Biochemist: The chemical problem at this site is that three kinds of surface sit side by side: greasy side chains, several positive charges, and a polar stretch rich in serine and glycine. A binder has to satisfy all three at once. The target is the protein component of ribonuclease P from Anaplasma, and the binder is a nanobody, numbered sequentially along its chain.
Target: MRLRGVVTLKKRREFSHARFSGRSASSGGLLLQAVEDPAGPSGSAGLVRVGFTVSKKSGNSVVRNRIRRRLRVVAQDVISASAARGFCYVFVSSSRLSYAKVSDLRSSLVSCLKRLKLYTPASD
Starting nanobody: QVQLVQSGGGLVQAGGSLRLSCAASVRLDNILYIGWYRQAPGKQRELVADISDDDNTIYADSGKGRFTISRDNAKNTVYLQMNRLKPEDTAVYYCHAWILDGDITEAWGQGTQVTVSS

In silico complex, binder last:
Amino acid sequence: MRLRGVVTLKKRREFSHARFSGRSASSGGLLLQAVEDPAGPSGSAGLVRVGFTVSKKSGNSVVRNRIRRRLRVVAQDVISASAARGFCYVFVSSSRLSYAKVSDLRSSLVSCLKRLKLYTPASD
Amino acid sequence: QVQLVQSGGGLVQAGGSLRLSCAASVRLDNILYIGWYRQAPGKQRELVADISDDDNTIYADSGKGRFTISRDNAKNTVYLQMNRLKPEDTAVYYCHAWILDGDITEAWGQGTQVTVSS
Repeated sequence: MRLRGVVTLKKRREFSHARFSGRSASSGGLLLQAVEDPAGPSGSAGLVRVGFTVSKKSGNSVVRNRIRRRLRVVAQDVISASAARGFCYVFVSSSRLSYAKVSDLRSSLVSCLKRLKLYTPASD
Repeated sequence: QVQLVQSGGGLVQAGGSLRLSCAASVRLDNILYIGWYRQAPGKQRELVADISDDDNTIYADSGKGRFTISRDNAKNTVYLQMNRLKPEDTAVYYCHAWILDGDITEAWGQGTQVTVSS
């Protein structure tokens, strides 16, 4: 599924880079990793790059795909509008997110961005 | 409160080996990532290696090929085997984990000195 307003990370090296070199914050069962994008703020046509990591221990493929779908909704809503440019963001989740509402995930993401000093809403 | 209790450091000559241990007060099933950071005098703390809840490992380039992280779920313990040690590996090594216990929270061990003499 394509995400509007963001570009998805595909390569293992990109996920490893965020985990190794990035900064992290957690809220509500979500761990957010943020790392400077090597391509800079103008990379990917100015779109923010996002990745999703859902552990195999989170459940079967149906449960894991549901978690990914919910995280994609939150990424489209929040990252494209309110996250600092020039970073890659990796969403890391556990099985606990299978029960979370999208609104709860949105709040958790905003909390993580604020703690990382990467929350930059453009305008009201 | 999750405790991470470290052991295994010490003094070794260059080319030698050490194994660091980190015992967790919770089951490793409740830990998302666990591994080691190190900090040399005057330097920033850096990730050395970690292992995820599904056994995916990451290694810093400085230790790749020489360091191996592993876990023993029965003992709730993670190990860092460090081979062919160099003087530049001298640092305080800290066990670190992201814990699944309601929210996702962070825990650090007490630190273990590793000194590699030339």
How does the starting template meet that surface?

Structural biologist: In the model, binder Y33 in CDR1 lies against target R19, L31 and V92. In CDR2, D50 forms a salt bridge with R19, and D53 sits by S55 and K57. In CDR3, W98 and I104 cover L31 and its neighbors. Both the structures and the verdicts on binding here are computed, not measured.

Biochemist: The first candidate is Y33H, in CDR1. What does it do to the predicted strength of the complex?

Structural biologist: It weakens it greatly, by prediction. Y33 touches R19, L31 and V92, whereas H33 keeps only R19, now with a hydrogen bond. Histidine is smaller and more polar, which probably suits the greasy L31 and V92 poorly. The template is unchanged.

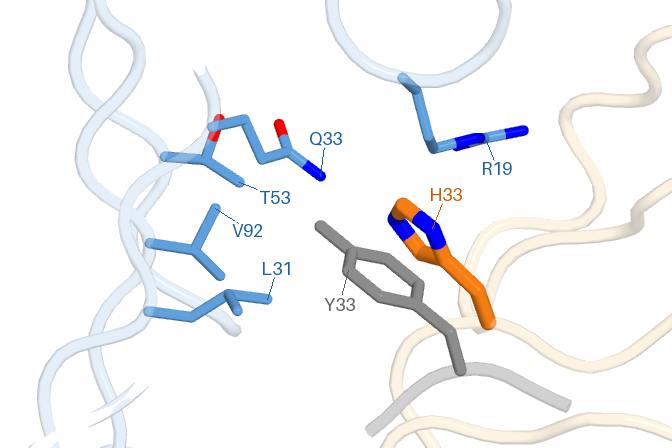
Y33H with target residues R19, L31, Q33, T53 and V92; the old side chain is gray, the new one orange and the target's residues blue. Throughout, dashed lines are the polar contacts of just the one model drawn; the text goes by what most predictions agree on, which may be fewer bonds.

Biochemist: Next come two CDR2 changes together, N56E and I58G. Would the pair leave the binder binding any differently from the template?

Structural biologist: Yes, more strongly, according to the prediction. N56 offers R19 a backbone hydrogen bond; E56 instead makes a salt bridge with target R12. I58 packs against S16 and R19, while G58 makes only slight contact with R19 and F20. Nearby, D50 gains packing on R19 and F20. An acid facing an arginine is a plausible help, but the two changes can't be separated. Both enter the template.

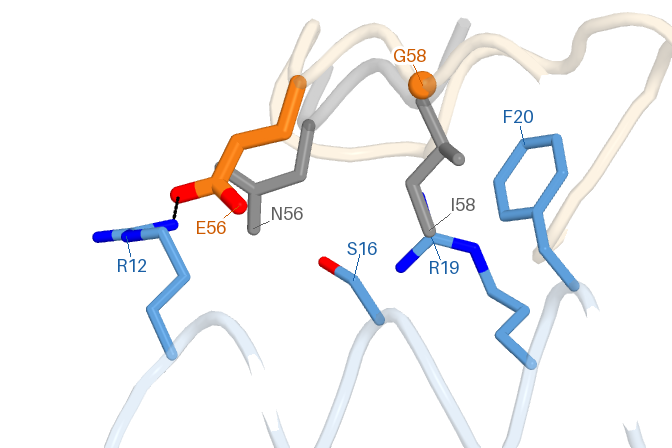
N56E and I58G, with target residues R12, S16, R19 and F20.

Biochemist: Back in CDR1, take L32A with Y33K. Would that be a gain or a loss for predicted binding?

Structural biologist: A loss, and a large one in the model. L32 has no listed contact in the current template, while Y33 covers R19 and L31. Neither new side chain is placed reliably, so there are no new contacts to read. A lysine near R19 would bring like charges together, a likely problem, though the blame can't be divided. The template stays.

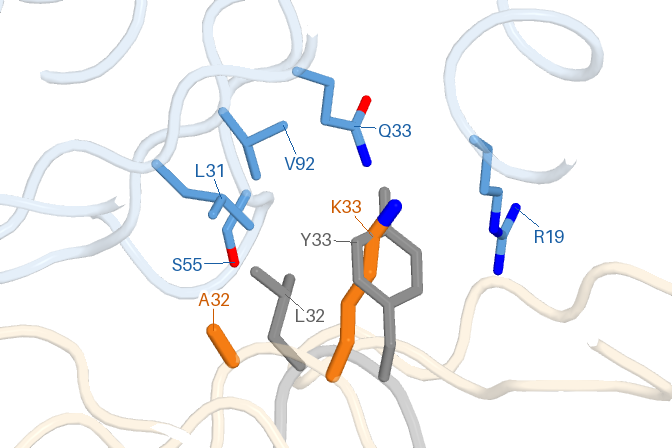
L32A and Y33K, with target residues R19, L31, Q33, S55 and V92.

Biochemist: Y33H returns, now on the template carrying E56 and G58. True or false: it would cost the binder some of its predicted binding?

Structural biologist: True; much of the binding is predicted to be lost. Y33 rests on R19 and L31, but H33 makes only faint contact with R19 and V92. D50 also loses its packing on R19 and F20. The smaller, more polar ring again seems a poor substitute for tyrosine. The template stands.

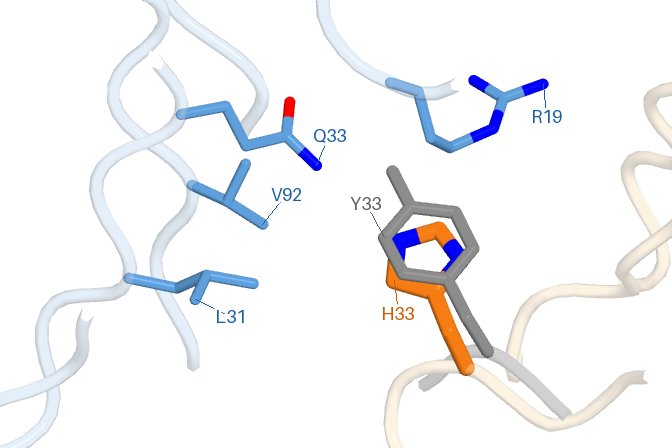
Y33H on the updated template, with target residues R19, L31, Q33 and V92.

Biochemist: Now D50N with Y59W, both in CDR2. Does the pair sacrifice predicted binding strength?

Structural biologist: Yes, a great deal is sacrificed in the prediction. D50 holds R19 through a salt bridge; N50 manages a hydrogen bond to R19 and still packs on F20. Residue 59 touches F20 only lightly as either tyrosine or tryptophan. Losing the negative charge opposite R19 is the likelier cause, but the pair doesn't prove it. The template is kept.

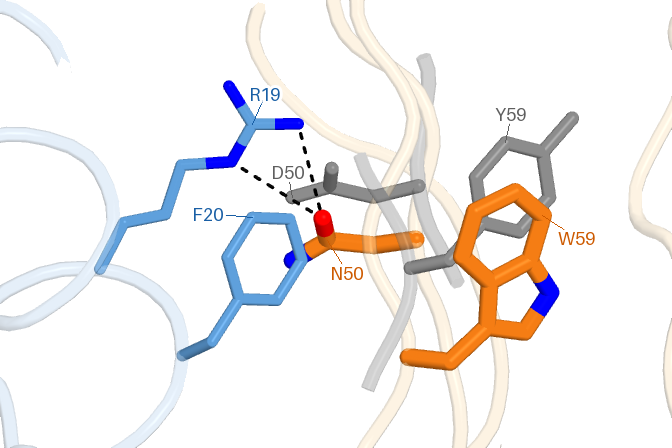
D50N and Y59W, with target residues R19 and F20.

Biochemist: The next candidate adds bulk in two loops: G58M in CDR2 and L100W in CDR3. What does it do to the modelled complex?

Structural biologist: It weakens it, by prediction. G58 has only slight contact with R19 and F20, while M58 packs on both and on S16. L100 grazes S94, while W100 covers K57, S94 and S95. Yet D50 loses its packing on R19 and F20, and W98 loses S26. Perhaps the added size disturbs these neighbors, though neither change can be singled out. The template doesn't move.

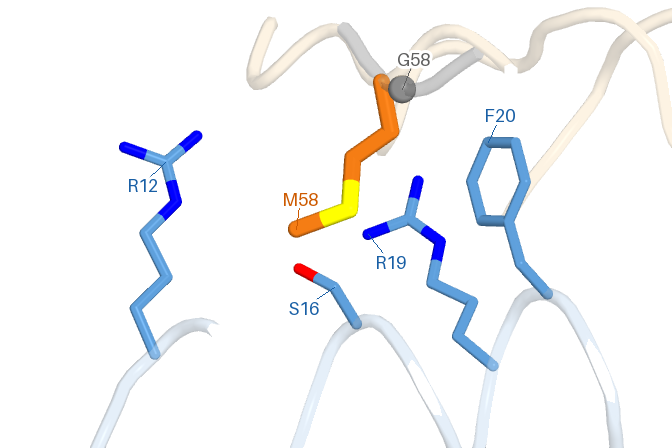
G58M, with target residues R12, S16, R19 and F20.

Biochemist: Consider Y33R together with E56G. Would the binder bind any differently from the template?

Structural biologist: Yes, far more weakly, it is predicted. Y33 packs on R19 and L31; R33 lies against R19 and V92, with two positive charges close together. E56 loses its salt bridge with R12, and G56 only brushes R19. Like charges probably repel, but the lost glutamate may matter too. The template remains.

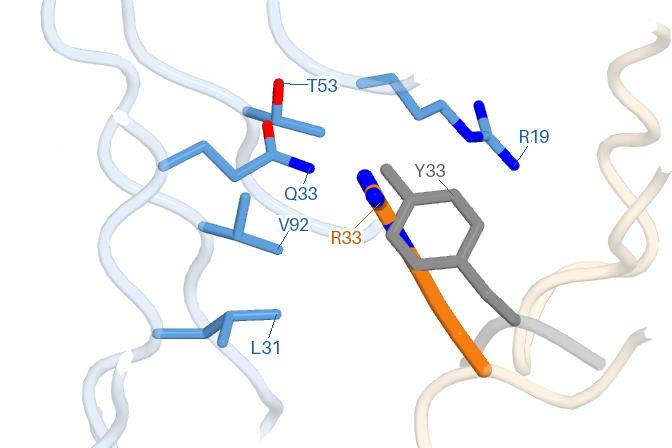
Y33R, with target residues R19, L31, Q33, T53 and V92.

Biochemist: D50N comes back, this time with D54T, also in CDR2. A gain or a loss for predicted binding?

Structural biologist: A loss, though not among the largest predicted. N50 keeps a hydrogen bond to R19 but gives up the salt bridge and the packing on R19 and F20. D54 packs on K56, while T54 has no steady contact. Both changes remove a negative charge near a positive target residue, a plausible reason, with the shares unknown. The template is retained.

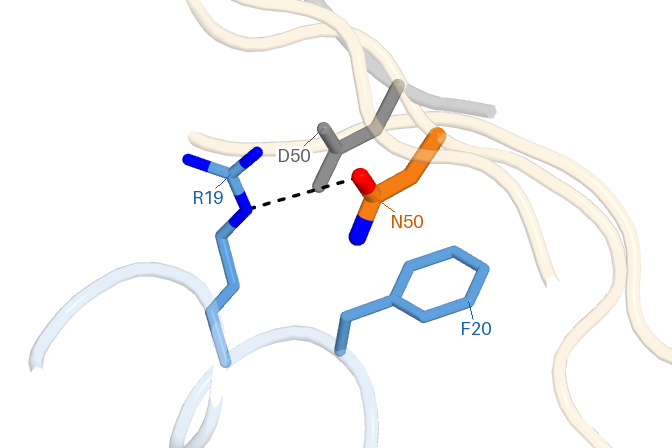
D50N, with target residues R19 and F20.

Biochemist: What about D50P with T57R? True or false: it would cost the binder some of its predicted binding?

Structural biologist: True, and the predicted cost is large. D50 has its salt bridge with R19; P50 keeps only packing on F20. Residue 57 moves from slight contact with R19 to slight contact with F20. E56 picks up a salt bridge with R19, which evidently doesn't compensate. Proline can't replace aspartate's charge, a likely factor, although T57R came along. The template holds.

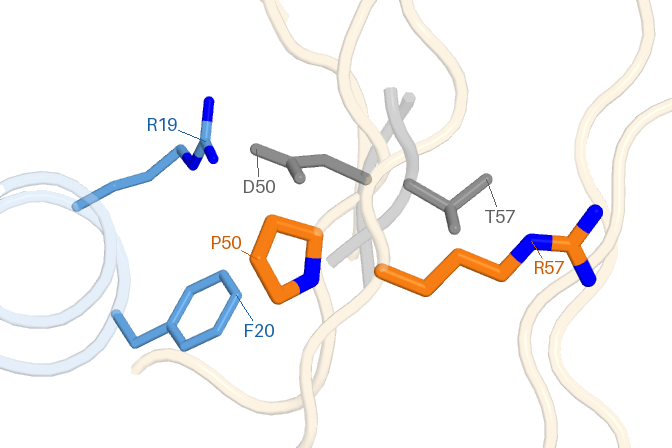
D50P and T57R, with target residues R19 and F20.

Biochemist: In CDR3, L100D is tried alone. Does it sacrifice predicted strength?

Structural biologist: No, strength improves in the prediction. L100 only grazes S94. D100 packs on S94 and hydrogen-bonds to both the side chain and the backbone of S95. A polar, charged side chain probably suits this serine-rich loop better than a greasy one. D100 joins the template.

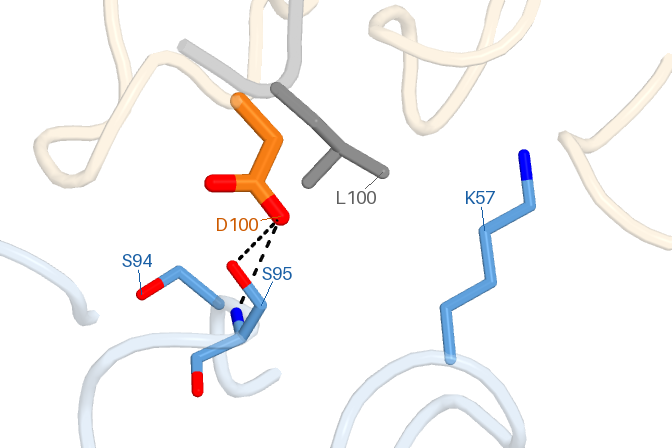
L100D, with target residues K57, S94 and S95.

Biochemist: Then D53V in CDR2 with D101S in CDR3. What does the pair do to the predicted strength?

Structural biologist: It strengthens it, by prediction. D53 hydrogen-bonds to S55, while V53 packs on K57 instead. D101 has no steady contact, and S101 has a slight one with R96. D103 loses a salt bridge with R96, so the gain comes despite that. Valine may pack well along lysine's carbon chain, but the pair doesn't show which change helps. Both are carried forward.

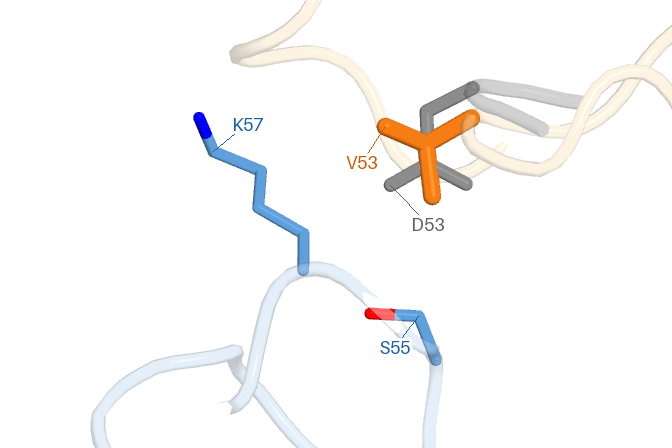
D53V, with target residues S55 and K57.

Biochemist: Two CDR1 changes next, N30Q and Y33E. Would they alter predicted binding relative to the template?

Structural biologist: Yes, it becomes far weaker in the model. Y33 packs on R19, L31 and V92; E33 has only light contact with R19 and the target's own Q33. N30 merely brushes K57, and Q30 makes no steady contact. Even a charge opposite to R19's doesn't rescue the design, probably because the aromatic surface is gone. N30Q clouds that reading slightly. The template is unaltered.

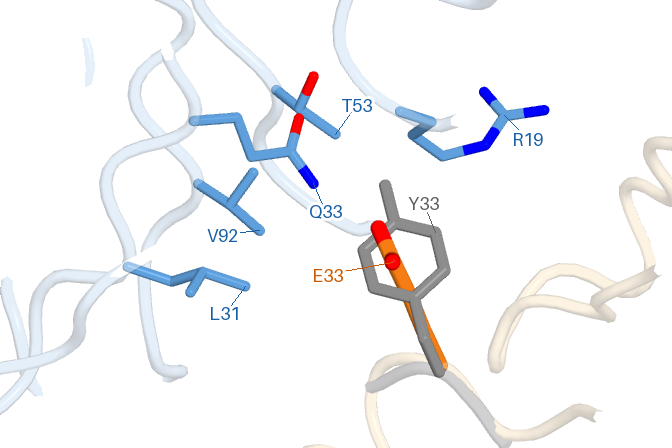
Y33E, with target residues R19, L31, Q33, T53 and V92.

Biochemist: Y59E in CDR2 and D103T in CDR3: a gain or a loss for predicted binding?

Structural biologist: Neither one; the prediction is about level. Residue 59 stays in slight contact with F20, and residue 103 packs on G28 before and after. G102 loses a backbone hydrogen bond to S94, without visible cost. The little-changed contacts fit the flat result. The template is kept.

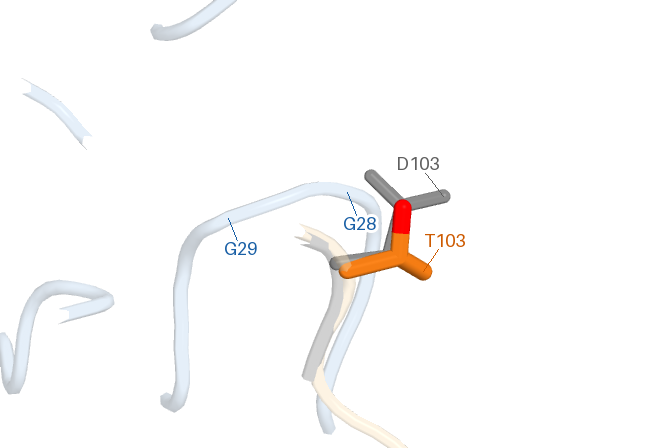
D103T, with target residues G28 and G29.

Biochemist: D29S, in CDR1. True or false: it would cost the binder some of its predicted binding?

Structural biologist: False; binding is predicted to be retained. D29 has a salt bridge and a backbone hydrogen bond with K57. S29 can't carry the charge, but the backbone bond survives, which may be why so little changes. The template stays as it is.

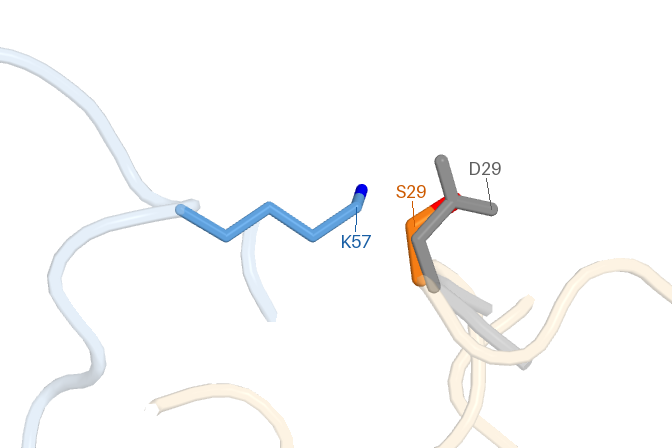
D29S, with target residue K57.

Biochemist: D100L puts leucine back at 100, on the current template. Does that sacrifice predicted strength?

Structural biologist: Yes, some strength is sacrificed in the prediction. D100 packs on S94 and hydrogen-bonds to S94 and S95; L100 keeps only the packing on S94. Leucine can't form those side-chain hydrogen bonds, the likely reason. D100 remains in the template.

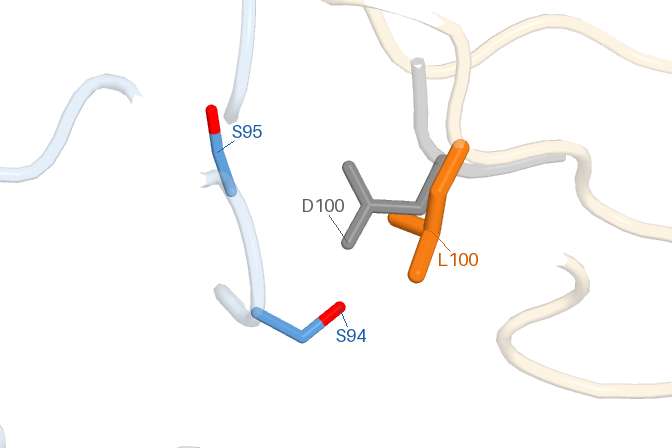
D100L, with target residues S94 and S95.

Biochemist: Y59W now stands alone. What does it do to the predicted strength?

Structural biologist: Nothing notable, by prediction. Tyrosine and tryptophan both touch F20 only lightly. A60 loses its packing on F20, with no apparent penalty. One aromatic replacing another at the margin plausibly matters little. The template keeps Y59.

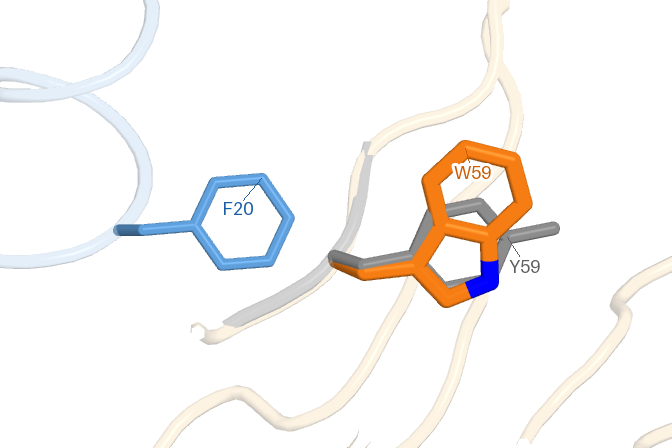
Y59W, with target residue F20.

Biochemist: I104N, in CDR3. Would it bind any differently from the template?

Structural biologist: Yes, far more weakly, the model predicts. I104 packs on S26, G29, L30, L31 and S94. N104 keeps the packing on S26 and gains a side-chain hydrogen bond to the backbone of G29, but loses the leucines. A polar side chain is probably a poor match for them. The template is retained.

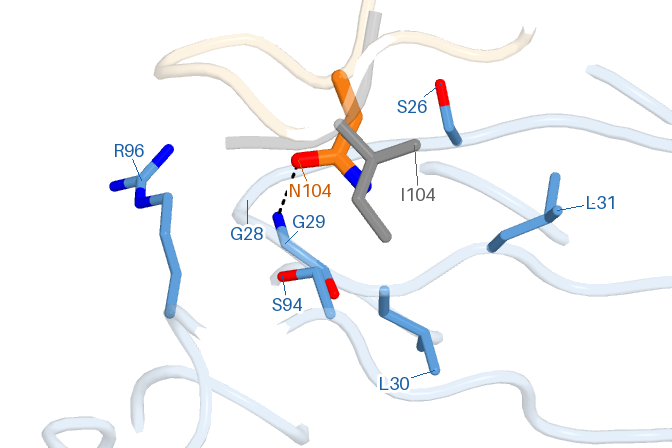
I104N, with target residues S26, G28, G29, L30, L31, S94 and R96.

Biochemist: And I104A, which stays nonpolar but is smaller: a gain or a loss for predicted binding?

Structural biologist: A loss, again a large one by prediction. A104 keeps its backbone hydrogen bond to S26 but packs only on G29, missing L30 and L31. Being nonpolar seems not to be enough; size likely matters too. The template keeps I104.

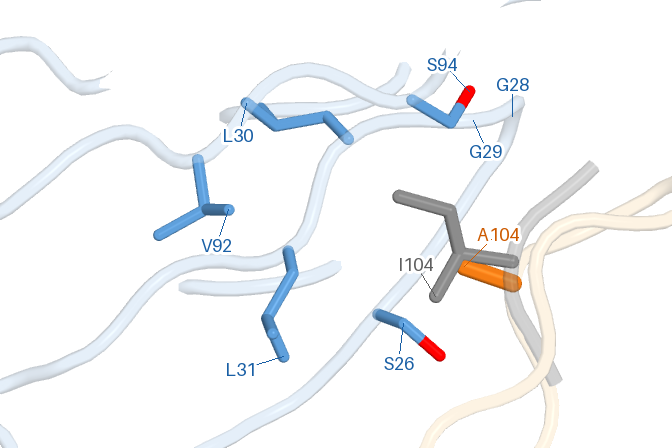
I104A, with target residues S26, G28, G29, L30, L31, V92 and S94.

Biochemist: So which design comes out best overall?

Structural biologist: The template carrying N56E, I58G, L100D, D53V and D101S, predicted to bind far better than the starting nanobody.
Best design: QVQLVQSGGGLVQAGGSLRLSCAASVRLDNILYIGWYRQAPGKQRELVADISVDDETGYADSGKGRFTISRDNAKNTVYLQMNRLKPEDTAVYYCHAWIDSGDITEAWGQGTQVTVSS

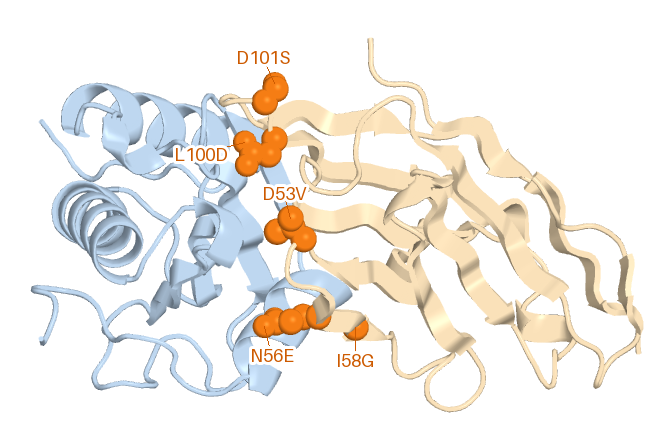
The whole final complex, with the target pale blue, the binder pale orange, and the side chains that differ from the start as orange spheres.

Biochemist: What, then, does this target want from a binder?

Structural biologist: The predictions favor a tyrosine at 33, against R19, L31 and V92. Histidine alone fails there twice, and lysine, arginine and glutamate fail in company with other changes. They favor isoleucine at 104, both greasy and large enough to reach L30 and L31. At 50 they favor aspartate facing R19, since asparagine and proline do worse, though always alongside a second change. At 100, aspartate beats leucine in both directions, each time as a single change, so the S94 and S95 loop appears to want a hydrogen-bonding side chain.

Other lessons are softer. E56 with G58, and V53 with S101, help as pairs, so their separate worth is open. Positions 29 and 59 look tolerant. W98, L47 and A60 contact L31 or F20 but are never varied, so their importance is only suggested. What the predictions advise against is positive charge beside R19, polar or undersized side chains facing the leucines, and giving up the acid at 50.